Client: What is the target, and where is its site?

Consultant: It is a RimI-like ribosomal protein S18 acetylase from Arthrobacter. The site spans its N-terminal strand, neighbouring strands and a helix.

Client: The target sequence is: MERALRLRTPEDRDSGFLLDLFTSAAPGREFLPTSLLEMQQRAQHQQWSELWGGSGNVIVEFDGVPAGRIWTAWGTRDIRLVDIALLPAFRGAGLGGRLLGSICEAADIAGLDVRLAVARDNTGALALYQRSGFVAEEAGAVFLSLRRWHESTSAQAHRTS

My starting nanobody is: QVQLVETGGGLVQAGGSLRLSCAASGSTSSIYSMGWFRQAPGKEREFVATISRSGDLVYYADSVKGRFTISRDNGKNMVYLQMHSLKPEDTAIYYCAAGRRFFSRDEEDYDYWGQGTQVTVSS

Predicted structure:
């Protein structure tokens, strides 16, 4: 039996973890000075909070250890997946797929589509999203906007995860 | 419609353990998450824990983390709250709740509620 992933609200003690998560989320960030990384992480957090609200921002723990973060915003017609990120040590073991699958299952039950943006060069995440039924809505130079359409009521009733 | 029925409440001494159960019946295919809220005398109802449909994701309030475990039976519509190291401040009516949302601490996001079961922790 796989161990359950534990979710919890971010706390002040998570600032170092969230900085590590931010730093590992894009290539090249590891070469920046710590003070610049802190400023950029704070700016991103503020921007996302203003755009999407903070209530859907949760820490993901695996086996008692902070492993990642999910940030969702629940609208009337769709869910915005603001962020889904894991520390490198927790990648490659299916955890991202488990988290995404749970979000998509909830979306289908609620009758909501899921939308997100992904960097064009993030081939691993793009492959994961494509396997989960996301398709491109709009292609920018750096980012793709993806949408997953919710499934019908009968398909929802028979869905297996 | 979904009906939720809690069992397992009672009186226990501080430091003791108790296991609550919640049985769901009806159109349960519309339920993604099930969980527990509690209301102490004179206080607002507060979030305790929630578990996803598959049991794959769990979420706990900070006040109960490490002491309470939420779980569910695969193939049954039963959710459990195992409580250990109980404190007098855990005294409350415990409500089972069910909803469609992936995760929420807000009671407004839960569509169905049980009648509640009393847990009393004596010092």
């Amino acid at each position: 039996m796989e161990r359950a992933l534990r979710l919890r609200t971010p706390e002040d003690r998570d600032s170092g973890f969230l900085l590590d998560l931010f730093t590992s989320a894009a290539p090249g960030r590891e070469f920046l000075p710590t003070s610049l990384l802190e400023m950029q992480q704070r700016a991103q957090h503020q921007q996302w909070s203003e755009l999407w609200g903070g209530s859907g921002n949760v820490i993901v723990e695996f086996d008692g250890v902070p492993a990642g973060r999910i940030w969702t915003a629940w609208g009337t017609r769709d869910i915005r997946l603001v962020d889904i990120a894991l520390l490198p040590a927790f990648r490659g073991a299916g955890l991202g797929g488990r988290l995404l699958g749970s979000i998509c299952e909830a979306a289908d039950i609620a009758g909501l589509d899921v939308r997100l943006a992904v960097a064009r060069d993030n081939t691993g995440a793009l492959a994961l999203y494509q396997r989960s039924g996301f398709v491109a809505e709009e292609a920018g130079a750096v980012f793709l906007s993806l949408r997953r359409w919710h499934e019908s009521t009968s398909a929802q009733a028979h869905r297996t995860s | 419609q979904v009906q939720l029925v809690e069992t397992g409440g009672g009186l226990v001494q501080a430091g003791g353990s108790l296991r609550l159960s919640c049985a769901a019946s009806g159109s349960t295919s519309s339920i993604y998450s099930m969980g527990w809220f509690r209301q102490a005398p004179g206080k607002e109802r507060e979030f305790v824990a929630t578990i996803s449909r598959s049991g794959d994701l769990v979420y706990y309030a900070d006040s109960v983390k490490g002491r309470f475990t939420i779980s569910r039976d695969n193939g049954k519509n039963m959710v459990y709250l195992q409580m250990h190291s109980l404190k007098p401040e855990d005294t409350a009516i415990y409500y089972c709740a069910a909803g469609r949302r992936f995760f929420s601490r807000d009671e407004e996001d839960y569509d169905y509620w049980g009648q509640g079961t009393q847990v009393t922790v004596s010092s």

Consultant: Numbering runs sequentially along each chain, without an antibody scheme. Every structure and binding effect here is computed, not measured.

Client: The first trial combines I31F, G55S and V58P. Binder Ile31 grazes target Ile109, and Gly55 grazes Ala4. Binder Val58 rests on Ala4 and Arg6, forming backbone hydrogen bonds with Leu5 and Leu7. Does this hurt or help binding?

Consultant: It is predicted to hurt badly, and no reliable pose emerges. Proline lacks the backbone NH for strand pairing, a plausible cause, though the replacements are not separated.

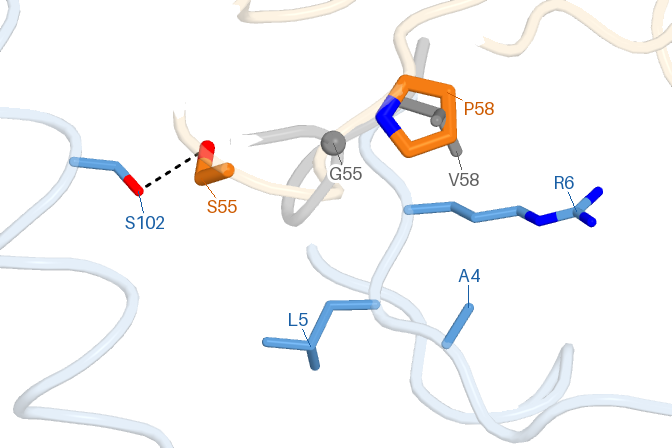
V58P and G55S near target Ala4, Leu5 and Arg6, with old side chains gray, new ones orange and target residues blue. These views use one predicted model apiece and draw its polar contacts as dashes; only those that persist from model to model count as bonds in the text.

Client: Does G55F alone, at that light contact with target Ala4, favour or disfavour binding?

Consultant: It strongly disfavours predicted binding, leaving the placement uncertain. This CDR2 turn may need glycine's flexibility or small size.

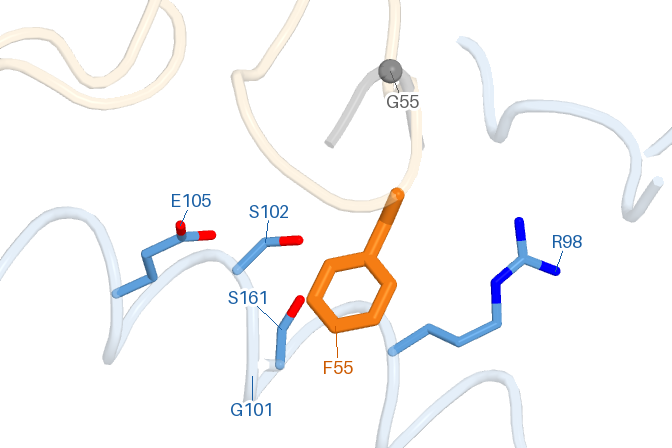
G55F overlaid on the earlier pose, near target Arg98, Gly101 and Ser102.

Client: Binder Tyr59 lies against target Leu7 and Arg8 and hydrogen-bonds to Thr9. Which way would Y59E move binding?

Consultant: Predicted binding stays about level, so we keep the starting design. Glutamate retains only the Leu7 contact, suggesting that tyrosine's other interactions add little here.

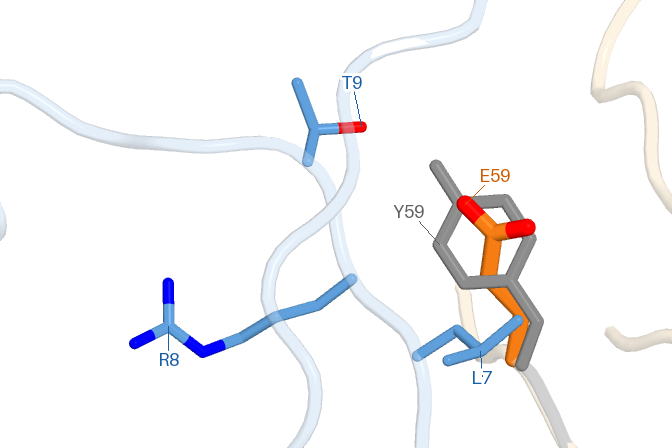
Y59E beside target Leu7, Arg8 and Thr9.

Client: Binder Tyr32 covers target Ser102, Glu105, Ala106 and Ile109, hydrogen-bonding to Ser102's backbone. Binder Val58 pairs with the target strand, and Arg101 leans on target Trp74. Would ordering Y32L, V58Q and R101L together give me a better binder?

Consultant: No, a much worse one by prediction, with no dependable pose. Three contact points change at once, so none can be singled out.

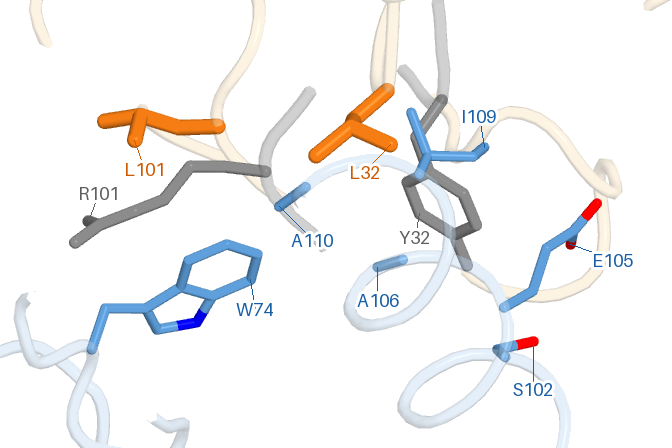
Y32L and R101L with target Trp74, Ser102, Glu105 and Ile109.

Client: Binder Phe102, in CDR3, nestles among target Leu7, Ile70, Trp74, Ser102 and Ile103. Does F102Y hurt or help?

Consultant: It hurts predicted binding severely, and the model finds no convincing complex. This largely hydrophobic pocket probably lacks room or a partner for the added hydroxyl.

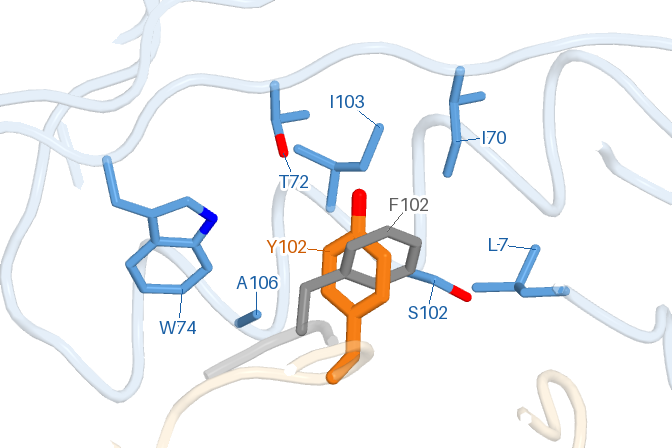
F102Y amid target Leu7, Ile70, Trp74 and Ile103.

Client: Binder Thr28 makes no lasting contact, Tyr32 sits on the target helix, and Tyr59 meets target Leu7, Arg8 and Thr9. Do T28I, Y32F and Y59W together favour binding?

Consultant: They favour predicted binding, and this becomes the current lead. Ile28 stays clear of the target, while Phe32 keeps the helix packing without the hydrogen bond. Trp59 gives up the Thr9 bond but covers target Leu7, Arg8 and Val58. Broader nonpolar contact may help, though this trial cannot divide the credit.

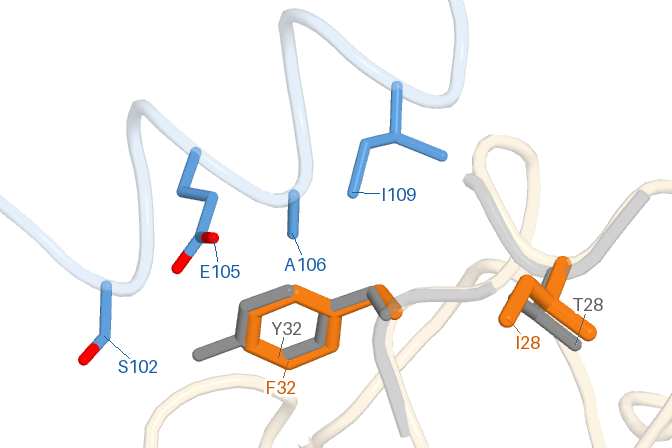
Y32F and T28I, shown with target Ser102, Glu105, Ala106 and Ile109.

Client: Binder Arg100 rests against target Ile109 and Ala110. In what direction would R100Q move binding?

Consultant: Neither way appreciably, in the model, so the current lead stands. Glutamine keeps only Ala110, suggesting that arginine's reach and charge matter little.

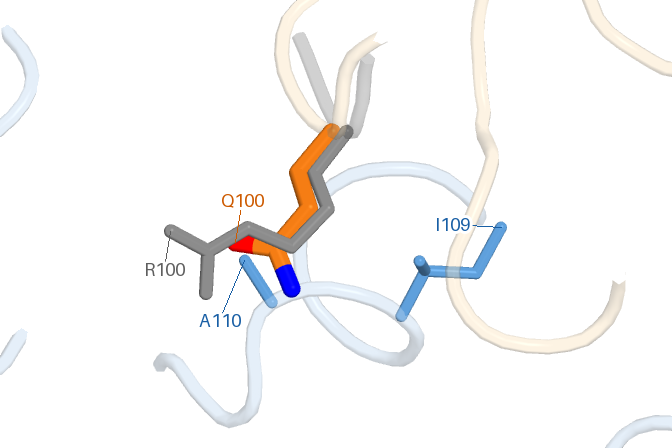
R100Q near target Ile109 and Ala110.

Client: Binder Arg105 hydrogen-bonds to target Thr9. Would ordering R105P give me a better binder?

Consultant: Yes, a better one is predicted, and it becomes the current lead. Pro105 has no stable target contact, but binder Trp59 now touches Thr9, and binder Lys65 comes near the like-charged target Arg6. Proline may steady CDR3, although the contacts alone do not explain the gain.

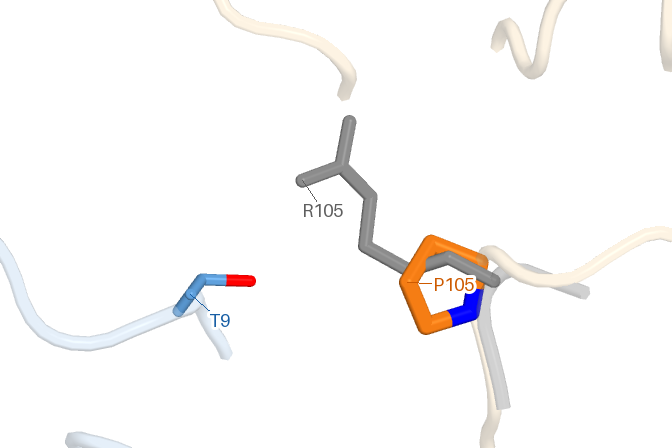
R105P with target Thr9.

Client: Binder Arg100 now only brushes target Ala106, Ile109 and Ala110. Does R100Q hurt or help in this setting?

Consultant: Neither, as predicted, and Arg100 stays. Glutamine skims Ala106 and Ile109, consistent with a peripheral position.

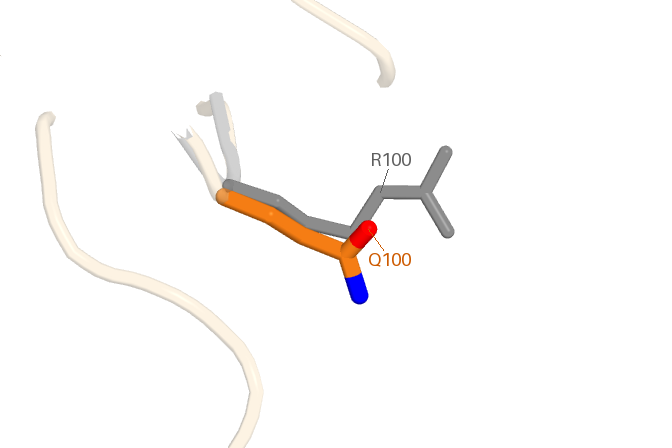
R100Q, with no target residue close enough to draw.

Client: Binder Phe103 currently touches target Leu7. Does F103L favour or disfavour binding?

Consultant: It favours computed binding and joins the current lead. Leucine keeps the Leu7 contact, and binder Lys65 no longer sits close to target Arg6. The smaller hydrophobic side chain may fit more comfortably.

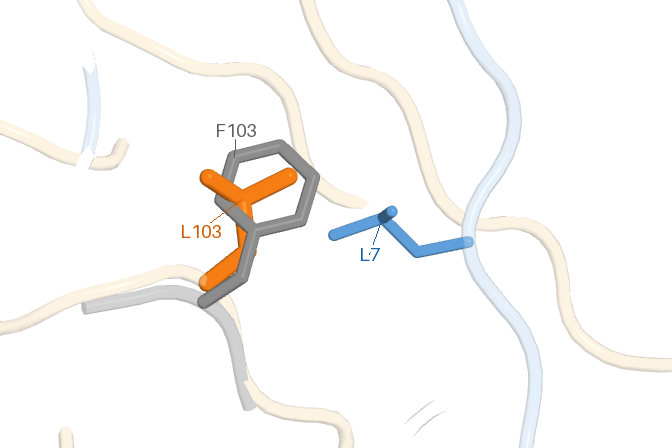
F103L beside target Leu7.

Client: Binder Ile31 grazes target Ile109, Trp59 covers target Leu7, Arg8 and Val58, and Pro105 has no steady partner. Where would I31R, W59Y and P105R together move binding?

Consultant: Sharply downward in the prediction, with no trustworthy pose. Two replacements undo changes carried earlier, and two add positive charge, but their separate effects are unknown here.

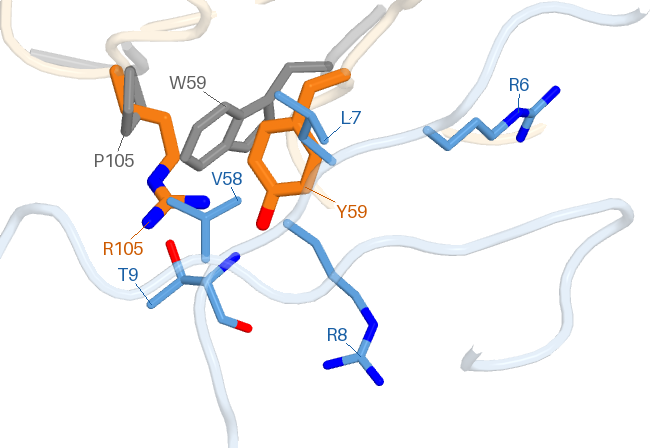
W59Y and P105R overlaid on the earlier pose, near target Leu7, Arg8, Thr9 and Val58.

Client: Would ordering W59L, replacing the tryptophan over target Leu7, Arg8 and Val58, give me a better binder?

Consultant: No, a far worse one is expected. Leucine holds Leu7 and Arg8 but loses target Val58, while binder Arg100 settles against Ala110. Lost coverage may contribute, yet glutamate was tolerated with fewer contacts in the starting design, so the effect may depend on the surrounding residues.

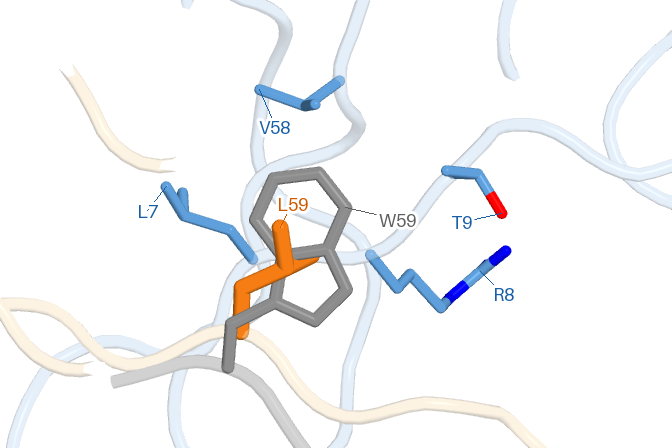
W59L with target Leu7, Arg8, Thr9 and Val58.

Client: Binder Ile31 skims target Ile109, Arg53 forms a salt bridge with Glu105, and Leu57 lies against Leu5, Leu7 and Ser102. Do I31L, R53S and L57T together hurt or help?

Consultant: They hurt greatly in the model, which cannot place the nanobody with confidence. Losing both a charge pair and hydrophobic bulk could explain it, but no replacement is isolated.

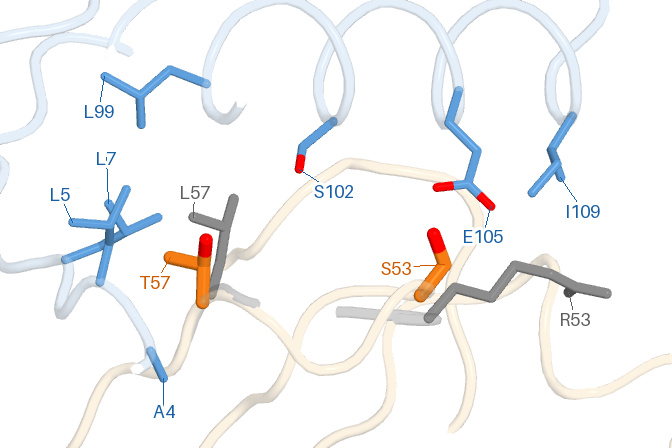
L57T and R53S overlaid on the earlier pose, near target Leu5, Leu7, Ser102 and Glu105.

Client: Does W59Y alone, at the contact with target Leu7, Arg8 and Val58, favour or disfavour binding?

Consultant: It disfavours predicted binding, so Trp59 stays. Tyrosine keeps all three contacts and hydrogen-bonds to Thr9, while binder Arg100 meets Ala110. The contacts do not account for the decline; tryptophan's broader ring may simply fit this design better.

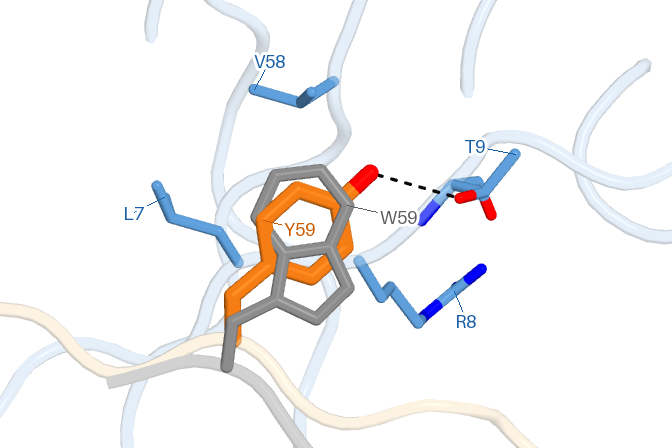
W59Y beside target Leu7, Arg8, Thr9 and Val58.

Client: Binder Phe32 covers target Ser102, Glu105, Ala106 and Ile109. Binder Val58 rests on Ala4 and Arg6 while pairing with the strand, and Arg100 brushes the helix. Which way would F32V, V58E and R100W together move binding?

Consultant: Downward, by prediction. Glu58 preserves the pairing and forms a salt bridge with target Arg6, but Val32 reaches only Ala106 and Ile109, and Trp100 merely grazes Ala110. Binder Arg53 gains Ile109 but loses its salt bridge, Arg101 leaves Trp74, and Phe102 leaves Ala106. These losses may outweigh the new charge pair, though no single replacement can be blamed.

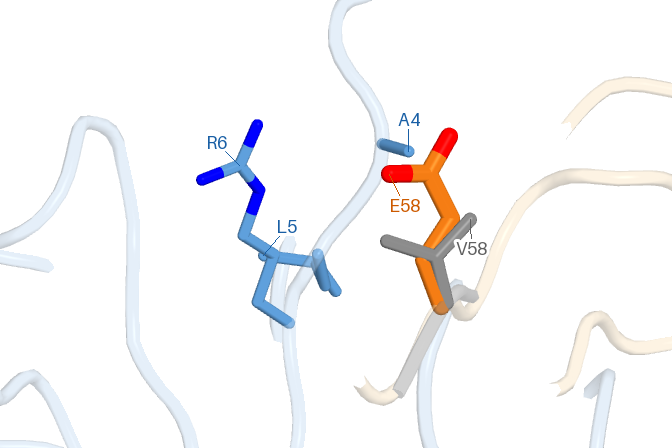
V58E with target Ala4, Leu5 and Arg6.

Client: Which design is best overall?

Consultant: The one carrying T28I, Y32F, Y59W, F103L and R105P. Its predicted binding is far better than the start's, with a confidently modelled interface.

Its sequence is: QVQLVETGGGLVQAGGSLRLSCAASGSISSIFSMGWFRQAPGKEREFVATISRSGDLVWYADSVKGRFTISRDNGKNMVYLQMHSLKPEDTAIYYCAAGRRFLSPDEEDYDYWGQGTQVTVSS

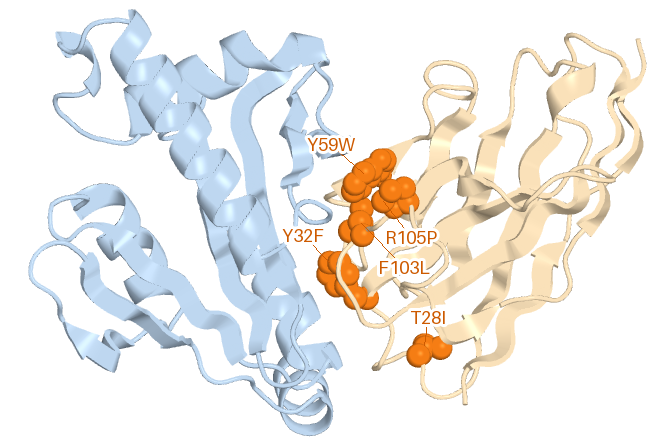
The final complex, with target pale blue, binder pale orange and changed side chains as orange spheres.

Client: What does this target want from a binder?

Consultant: The predictions favour a CDR2 that pairs with the target's N-terminal strand through the backbones of binder Asp56 and Val58, with glycine at 55 and tryptophan at 59. In CDR3, they favour phenylalanine at 102 in the hydrophobic pocket, leucine at 103 and proline at 105.

The best model also has binder Phe32 on the helix, Leu57 against the strand, Arg101 on target Trp74, and salt bridges from binder Arg53 to target Glu105 and binder Asp56 to target Arg98, though none is tested alone. Binder position 100 accepts arginine or glutamine.

The predictions argue against a hydroxyl on the binder's ring at 102, a bulky residue at 55, and leucine or tyrosine in place of Trp59. Proline at 58 is suspect too. An extra hydrogen bond or salt bridge does not by itself improve predicted binding.